Nanobody substitutions against a bacterial tRNA (Mo5U34)-methyltransferase

The surface this nanobody covers on the bacterial tRNA (Mo5U34)-methyltransferase is a stretch of beta sheet and a neighbouring helix, with hydrophobic side chains lying among charged ones. Every structure and binding outcome described here is computed, not measured.

Target sequence: MLYHRKSPLDHLSQLKAQLVRGGELVLETLVIDGDINDVLVPADRYAKMKNIYFIPSVAALINWLEKVGFKNVRCVDEAITTLEEQRKTDWLENESLVDFLDPNDHSKTIEGYPAPKRAVILANA

Starting nanobody: QVQLVESGGGSVQAGGSLRLSCAASGQTSSIPAMGWFRQAPGKEREGVAALHKRIGRTYYADSVKGRFTVSLDNAKNTVYLQMNSLKPEDTALYYCAADTPGIAIMLGLNAYNYWGQGTQVTVSA

Backbone model:
Amino acid sequence: MLYHRKSPLDHLSQLKAQLVRGGELVLETLVIDGDINDVLVPADRYAKMKNIYFIPSVAALINWLEKVGFKNVRCVDEAITTLEEQRKTDWLENESLVDFLDPNDHSKTIEGYPAPKRAVILANA
Amino acid sequence: QVQLVESGGGSVQAGGSLRLSCAASGQTSSIPAMGWFRQAPGKEREGVAALHKRIGRTYYADSVKGRFTVSLDNAKNTVYLQMNSLKPEDTALYYCAADTPGIAIMLGLNAYNYWGQGTQVTVSA
């Protein structure tokens, strides 16, 4: 997962190196709403998860992919993670999305950050 | 936890067809992608075909394009590989694979955390 990486641009470069020329990357990751300059850097935990370093906006993520040399970079799916979708992507069977959200405002995590949003980005090496 | 069970392997003459099936069970609703890999004796395991469930895109190795088709039956949690115009070089142990949500090089081994035991395909001249 990109948001677990201390050096996300280096990780994207490594992925590019694993693709043949013109090969397609399918990047699914967490994003936030924002412009090209917006990257969330949680102080401690995000949705009770440790080791979350950088959560970019879609525009910032596209810029990162272009900077490491990907072409034809575009977002093809973007959704606010619903309770049903988060359960489908949870790695722990005994936890659900509501355990990670503010009980008084499901648009926020329990730590006060924007609730998880997922995007799928396509790019060519 | 996801379990993958392949079936449909066997022996055929060159030019023949086979249809492989991979039944997925367990926590399958969180799996964004499934794929087929193969390993011939003395060779490295290689990606053959893959499908991303959310965006509906399919990916094929150049060596099988136009001959193989990957498809999904969501109701049965089963991915298929239809193999037509089979060649002796298609002889291999075929593995079903499924990934966790995240970054995917769709034909890359590192995109997949769950693997079946494999089903043998033998194509005689």
């Amino acid at each position: 997962m990109l948001y677990h990486r201390k050096s996300p641009l280096d990780h994207l470069s490594q992925l590019k190196a694993q693709l043949v020329r013109g090969g397609e990357l399918v990047l699914e990751t967490l994003v936030i709403d924002g412009d090209i300059n917006d990257v969330l850097v949680p102080a401690d935990r995000y949705a009770k998860m440790k080791n979350i370093y950088f959560i970019p906006s879609v525009a910032a993520l596209i810029n990162w992919l272009e900077k490491v040399g990907f072409k034809n970079v575009r977002c093809v799916d973007e959704a606010i993670t619903t309770l049903e979708e988060q359960r489908k992507t949870d790695w722990l069977e005994n936890e659900s999305l509501v355990d990670f959200l503010d009980p008084n405002d499901h648009s926020k995590t329990i730590e006060g950050y924007p609730a998880p949003k997922r995007a799928v980005i396509l790019a060519n090496a | 936890q996801v379990q993958l069970v392949e079936s449909g392997g066997g022996s055929v003459q060159a030019g023949g067809s086979l249809r492989l099936s991979c039944a997925a069970s367990g926590q399958t609703s969180s799996i964004p992608a499934m794929g087929w890999f193969r390993q011939a004796p003395g060779k490295e395991r290689e990606g053959v075909a893959a499908l991303h469930k959310r965006i509906g895109r399919t990916y094929y190795a150049d060596s099988v394009k136009g001959r193989f088709t990957v498809s999904l039956d969501n109701a049965k949690n089963t991915v298929y590989l239809q193999m037509n115009s089979l060649k002796p070089e298609d002889t291999a142990l075929y593995y079903c694979a499924a990934d966790t949500p995240g970054i995917a090089i769709m034909l890359g081994l590192n995109a997949y955390n769950y693997w079946g035991q494999g089903t043998q395909v033998t194509v005689s001249a």

Numbering runs sequentially along each chain and follows no antibody scheme. Names such as V26 always denote target residues, while nanobody residues are given by position. At the start, CDR2 lies against the sheet, and CDR3 makes backbone hydrogen bonds to V26 and E28 while reaching the helix at L15 and Q18. Each mutant is built on and compared with the working design, the best so far, which changes only when a mutant is adopted.

The first mutant has S to F at position 29, P to K at position 32, I to L at position 105 and M to E at position 106. Originally 29 has no steady contact, 32 grazes E28, 105 rests on L15, Q18 and L19, and 106 on V26. This binder is predicted to outperform the starting design and is adopted. The F meets T89, the K lies against E28 though near the like-charged R118, and the L adds L25. The E moves to G23 and E24 and hydrogen bonds with the E24 backbone. Firmer pairing with the strand may help, but the substitutions share the credit.

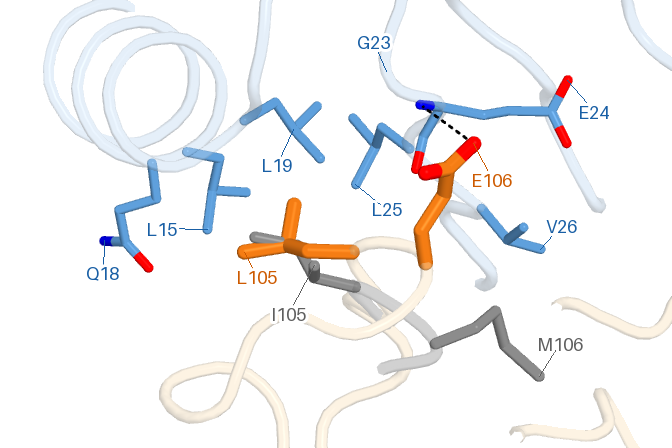
I to L at position 105 and M to E at position 106 near L15, L19, E24 and V26, with old side chains gray, new ones orange and target residues blue. Throughout, dashed lines are the polar contacts of just the one model drawn; a bond that most other predictions lack is treated as absent in the text.

Next come L to M at position 105, which contacts L15, Q18, L19 and L25, and N to E at position 110, which hydrogen bonds to Q18. Per the model, the pair probably boosts affinity, and it is carried forward. The M keeps the same partners, the E touches Q18 without the hydrogen bond, and position 30 gains D90. Flexible methionine may fit the hydrophobic patch better, though the contacts offer no clear explanation.

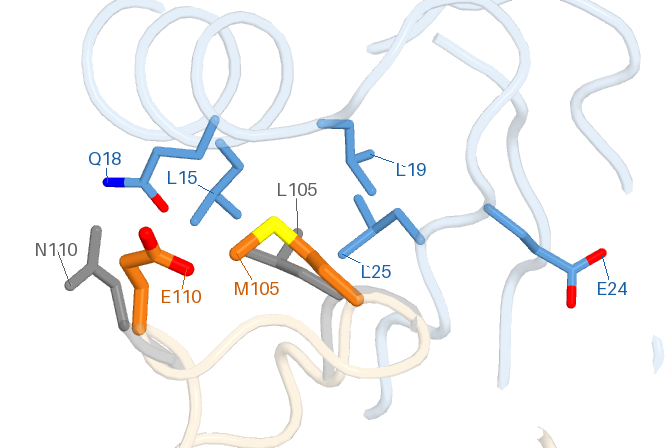
L to M at position 105 and N to E at position 110, with L15, Q18, L19 and L25.

S to R at position 30 replaces a contact with D90, and T to S at position 100 changes a residue that only brushes M1. With these substitutions, the binder is expected to bind much less tightly. The R hardly reaches E93, the S still brushes M1, and contacts from position 29 to K88 and 54 to D77 are lost. The long arginine may displace CDR1, but its effect cannot be separated from the serine's.

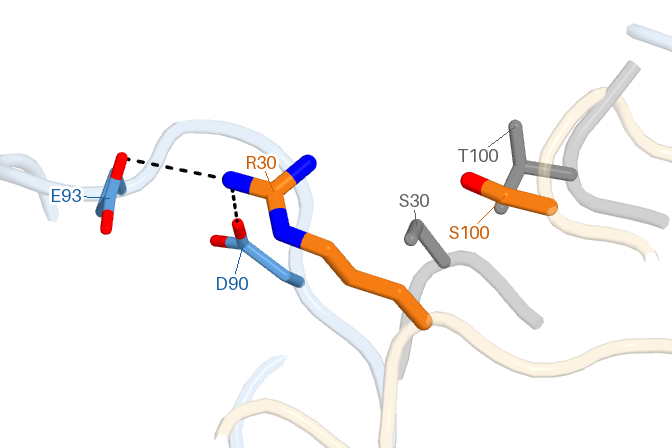
S to R at position 30 and T to S at position 100, with D90 and E93.

A to L at position 104 alters a residue that holds V26 through a backbone hydrogen bond. For binding to the target, this substitution is predicted to be beneficial, and it joins the working design. The L keeps the bond and lays its side chain against V26, although position 30 loses D90 and 105 loses L25. Covering the hydrophobic valine likely accounts for the gain.

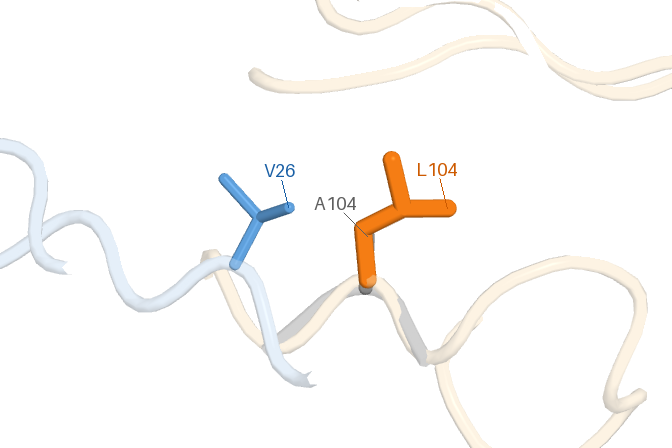
A to L at position 104, beside V26.

Another mutant combines I to R at position 103, which sits on L15, with E to F at position 106, which contacts G23 and bonds to the E24 backbone. Per the model, it probably impairs recognition of the target severely. The R still touches L15 but brings positive charge near R5, while the F scarcely meets E24 and makes no hydrogen bond. Repulsion and the missing bond could both contribute.

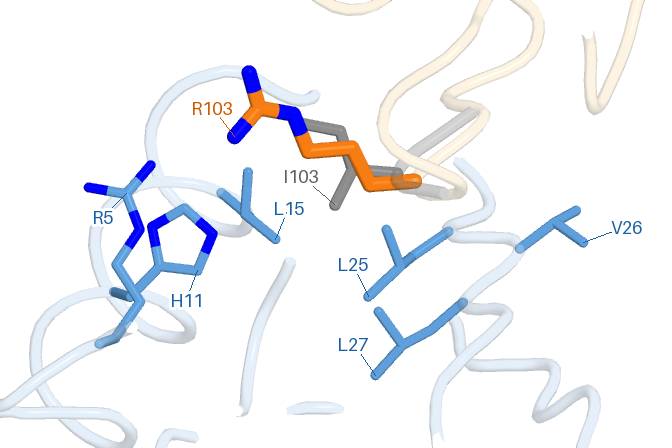
I to R at position 103, with R5, H11, L15 and L27.

T to V at position 100 and P to L at position 101 change residues that skim M1 and, for the proline, E28. The resulting binder is predicted to roughly match the working design and is not adopted. Both new residues remain just as peripheral, which probably explains the tolerance.

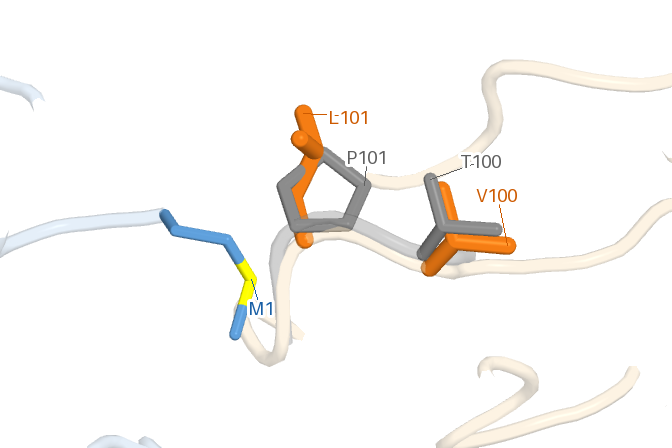
T to V at position 100 and P to L at position 101, near M1.

The next mutant has R to G at position 54, T to E at position 100, G to L at position 102 and I to T at position 103. The R forms a salt bridge with D77 and touches E28, R118 and V120; 100 grazes M1, 102 bonds to the E28 backbone, and 103 contacts L15. Per the model, the set probably lowers affinity sharply. No reliable binding arrangement emerges, so new contacts are unknown. Removing the salt bridge and crowding position 102 are both plausible causes.

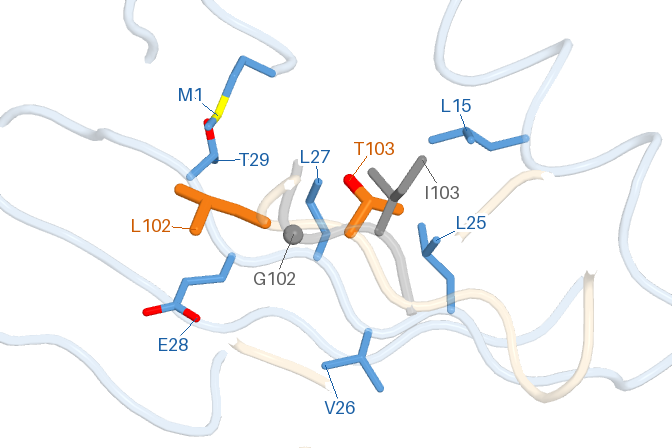
G to L at position 102 and I to T at position 103, with M1, L15, L27 and E28.

F to Y at position 29, R to E at position 54, I to G at position 55 and L to Y at position 104 are tested together. The old residues respectively brush D90, pair with D77, cover V76 and V120, and hold V26. With these changes, the binder is expected to bind far less tightly. Its placement is uncertain, but an acid at 54 would likely repel D77 and E28, and glycine at 55 cannot cover the valines.

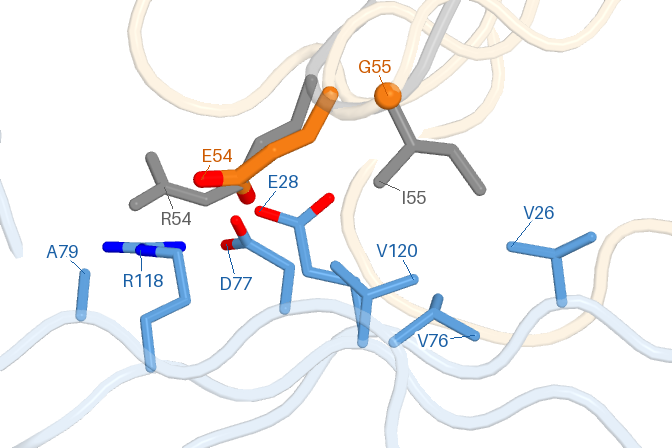
R to E at position 54 and I to G at position 55, overlaid on the working design's pose, with E28, V76, D77 and V120.

G to N at position 102 and I to F at position 103 replace the residues that bond to the E28 backbone and touch L15. For binding, the pair is predicted to be strongly detrimental. Yet the N keeps the backbone bond and adds M1, and the F reaches L2, H11, L15 and L27. The contacts do not explain the loss; the extra bulk may strain the loop.

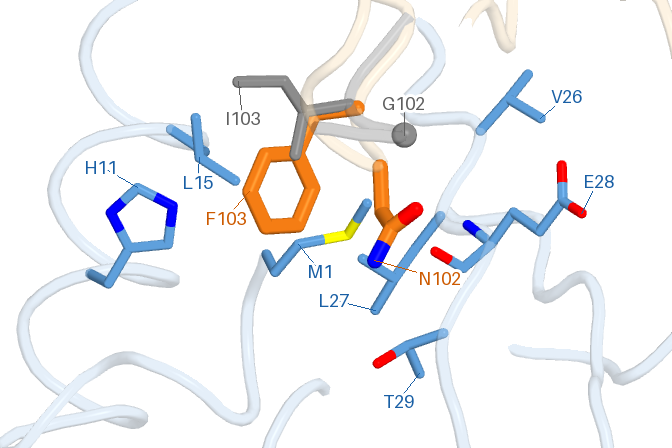
G to N at position 102 and I to F at position 103, with M1, H11, L15, L27 and E28.

A further mutant carries H to I at position 52, R to Y at position 54, G to F at position 102 and L to M at position 104. The H touches V26 and V120 and hydrogen bonds to E28, while the others engage D77, the E28 backbone and V26 respectively. Per the model, recognition is probably greatly impaired. The binder cannot be placed with confidence. Losing polar partners for E28 and D77 may matter, as may the ring at 102.

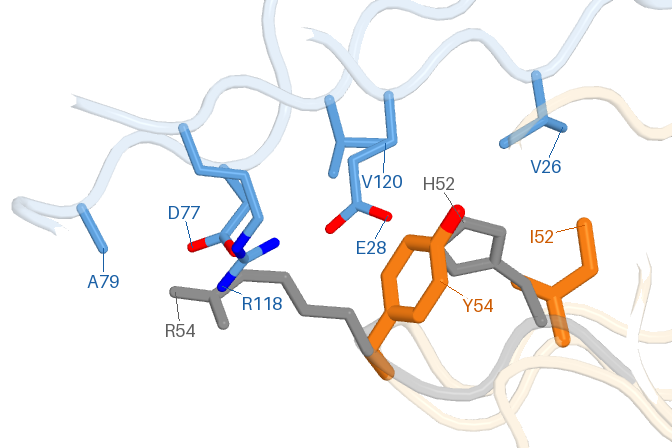
H to I at position 52 and R to Y at position 54, with V26, E28, D77 and V120.

G to H at position 102 and L to V at position 104 alter the residues whose backbones pair with E28 and V26. This binder is predicted to fall far short of the working design. Both bonds disappear: the H touches M1, the V only skims L25 and V26, and position 105 loses L15 and L19. CDR3 appears to peel away from the strand.

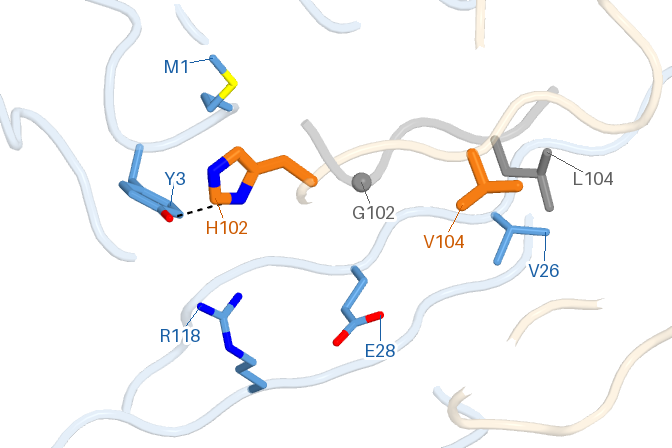
G to H at position 102 and L to V at position 104, with M1, V26 and E28.

Next are K to Q at position 32, T to Y at position 100, G to Y at position 102 and I to L at position 103. The old residues respectively touch E28, graze M1, bond to the E28 backbone and rest on L15. Per the model, affinity probably drops steeply. There is no dependable pose to inspect, though a bulky residue at 102 is again a suspect.

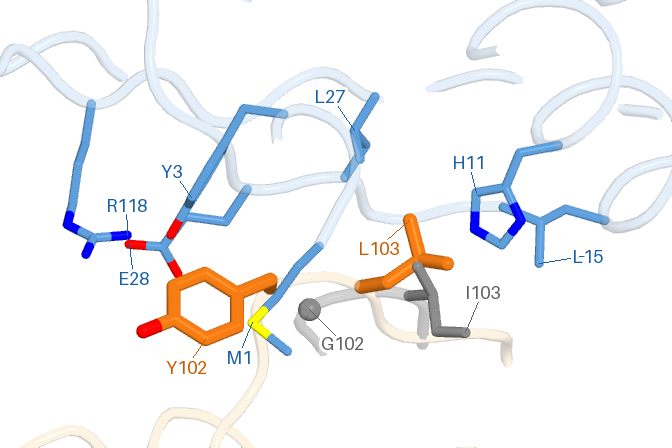
G to Y at position 102 and I to L at position 103, with M1, Y3, L15 and E28.

M to I at position 105, which spans L15, Q18 and L19, and E to M at position 106, which holds G23 and E24, restore the starting residues. With both, the binder is expected to bind much less tightly. The I misses L15, and the M returns to V26, giving up the hydrogen bond to E24. This suggests that at least one of the two positions matters to the earlier gains.

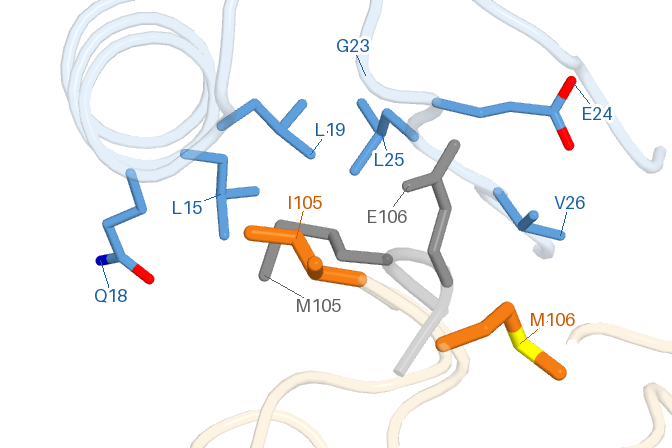
M to I at position 105 and E to M at position 106, with L15, Q18, L19, E24 and V26.

H to F at position 52 and Y to W at position 59 replace residues that hydrogen bond to E28 and E24 respectively. For binding, the combination is predicted to be highly detrimental. The W keeps its bond and adds V26, while the F touches V26, E28 and V120 but has no polar group to offer E28. That may leave the acid poorly satisfied, and the larger rings may also shift CDR2, since position 57 loses close contact with E24.

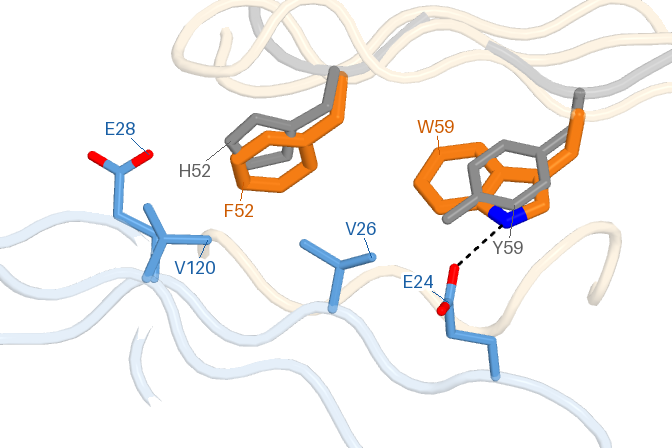
H to F at position 52 and Y to W at position 59, with E24, V26, E28 and V120.

L to P at position 104 and E to D at position 106 change the residues bonded to the backbones of V26 and E24. Per the model, recognition probably suffers badly. The P moves onto L15, Q18 and L19, the D bonds to the V20 backbone, and position 105 swings to V26. Proline lacks the backbone NH used in strand pairing, which could explain this slip in register.

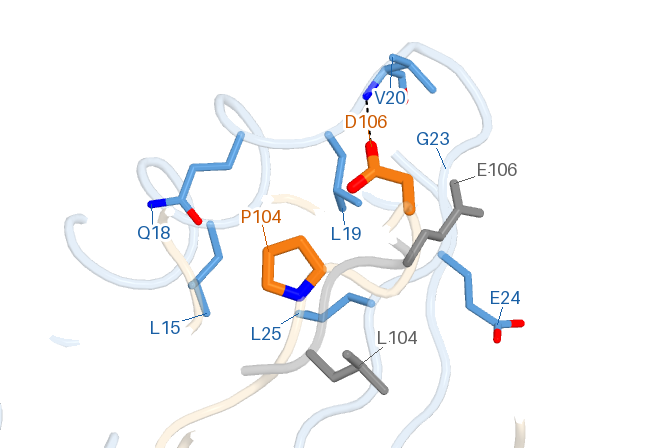
L to P at position 104 and E to D at position 106, with L15, Q18, L19, V20 and E24.

K to Y at position 32, which lies against E28, is paired with M to R at position 105, which sits on L15, Q18 and L19. This binder is predicted to underperform the working design by a wide margin. The Y still touches E28, and the R keeps L15 and L19 while hydrogen bonding to Q18. Putting charge among leucines may be costly, as may removing it beside E28.

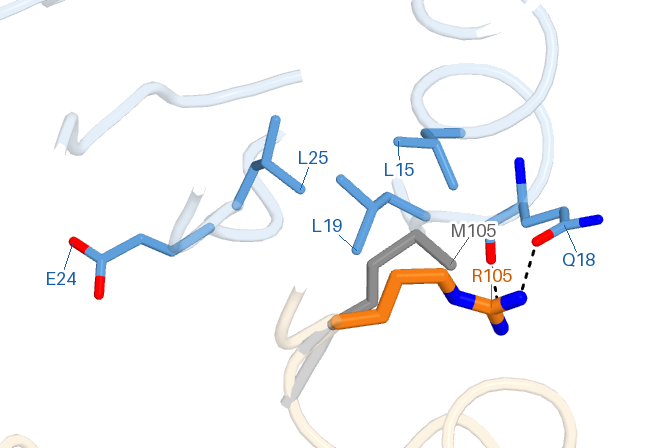
M to R at position 105, with L15, Q18, L19 and L25.

Q to L at position 27, which has no lasting contact, accompanies I to V at position 103, which touches L15. Per the model, the pair probably leaves affinity about unchanged, and it is not adopted. The L stays clear of the target and the V still reaches L15, so a slightly smaller aliphatic side chain seems sufficient.

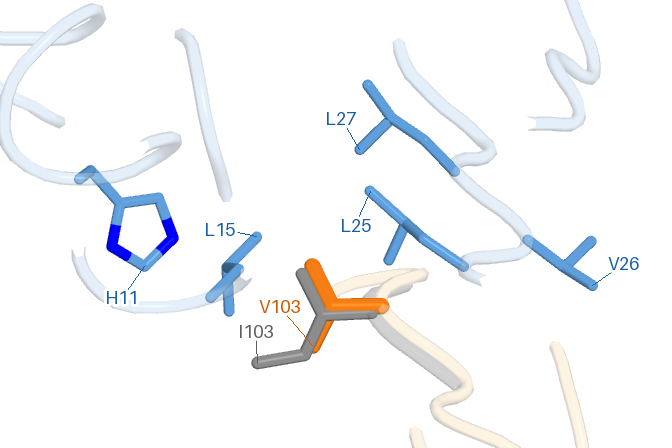
I to V at position 103, with H11, L15 and L27.

The best design overall is the mutant that introduces A to L at position 104. It also carries F at 29, K at 32, M at 105, and E at 106 and 110. It is predicted to bind far better than the starting nanobody, with a confidently modelled interface.

Final nanobody: QVQLVESGGGSVQAGGSLRLSCAASGQTFSIKAMGWFRQAPGKEREGVAALHKRIGRTYYADSVKGRFTVSLDNAKNTVYLQMNSLKPEDTALYYCAADTPGILMELGLEAYNYWGQGTQVTVSA

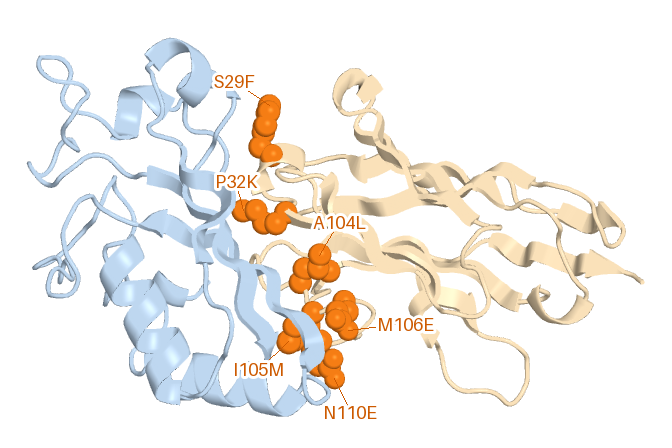
The final complex, with the target pale blue, the binder pale orange and side chains that differ from the start as orange spheres.

The predictions favor a CDR3 that pairs with the target strand from E24 to E28. That means G at 102, L at 104 to cover V26, and E at 106 to bond with the E24 backbone. Toward the helix, they favor a modest aliphatic residue, I or V, at 103 and M at 105. In CDR2, they favor keeping H at 52 for E28, R at 54 for D77, I at 55 for V76 and V120, and R at 57 and Y at 59 for E24. Positions 27, 100 and 101 tolerate the aliphatic replacements tried.

The predictions disfavor replacing the glycine at 102, putting arginine or an aromatic ring at 103, arginine at 105 or proline at 104, and removing the polar partners of E28 and D77. Each of these warnings comes from mutants with several substitutions, so the blame on any one position is an inference.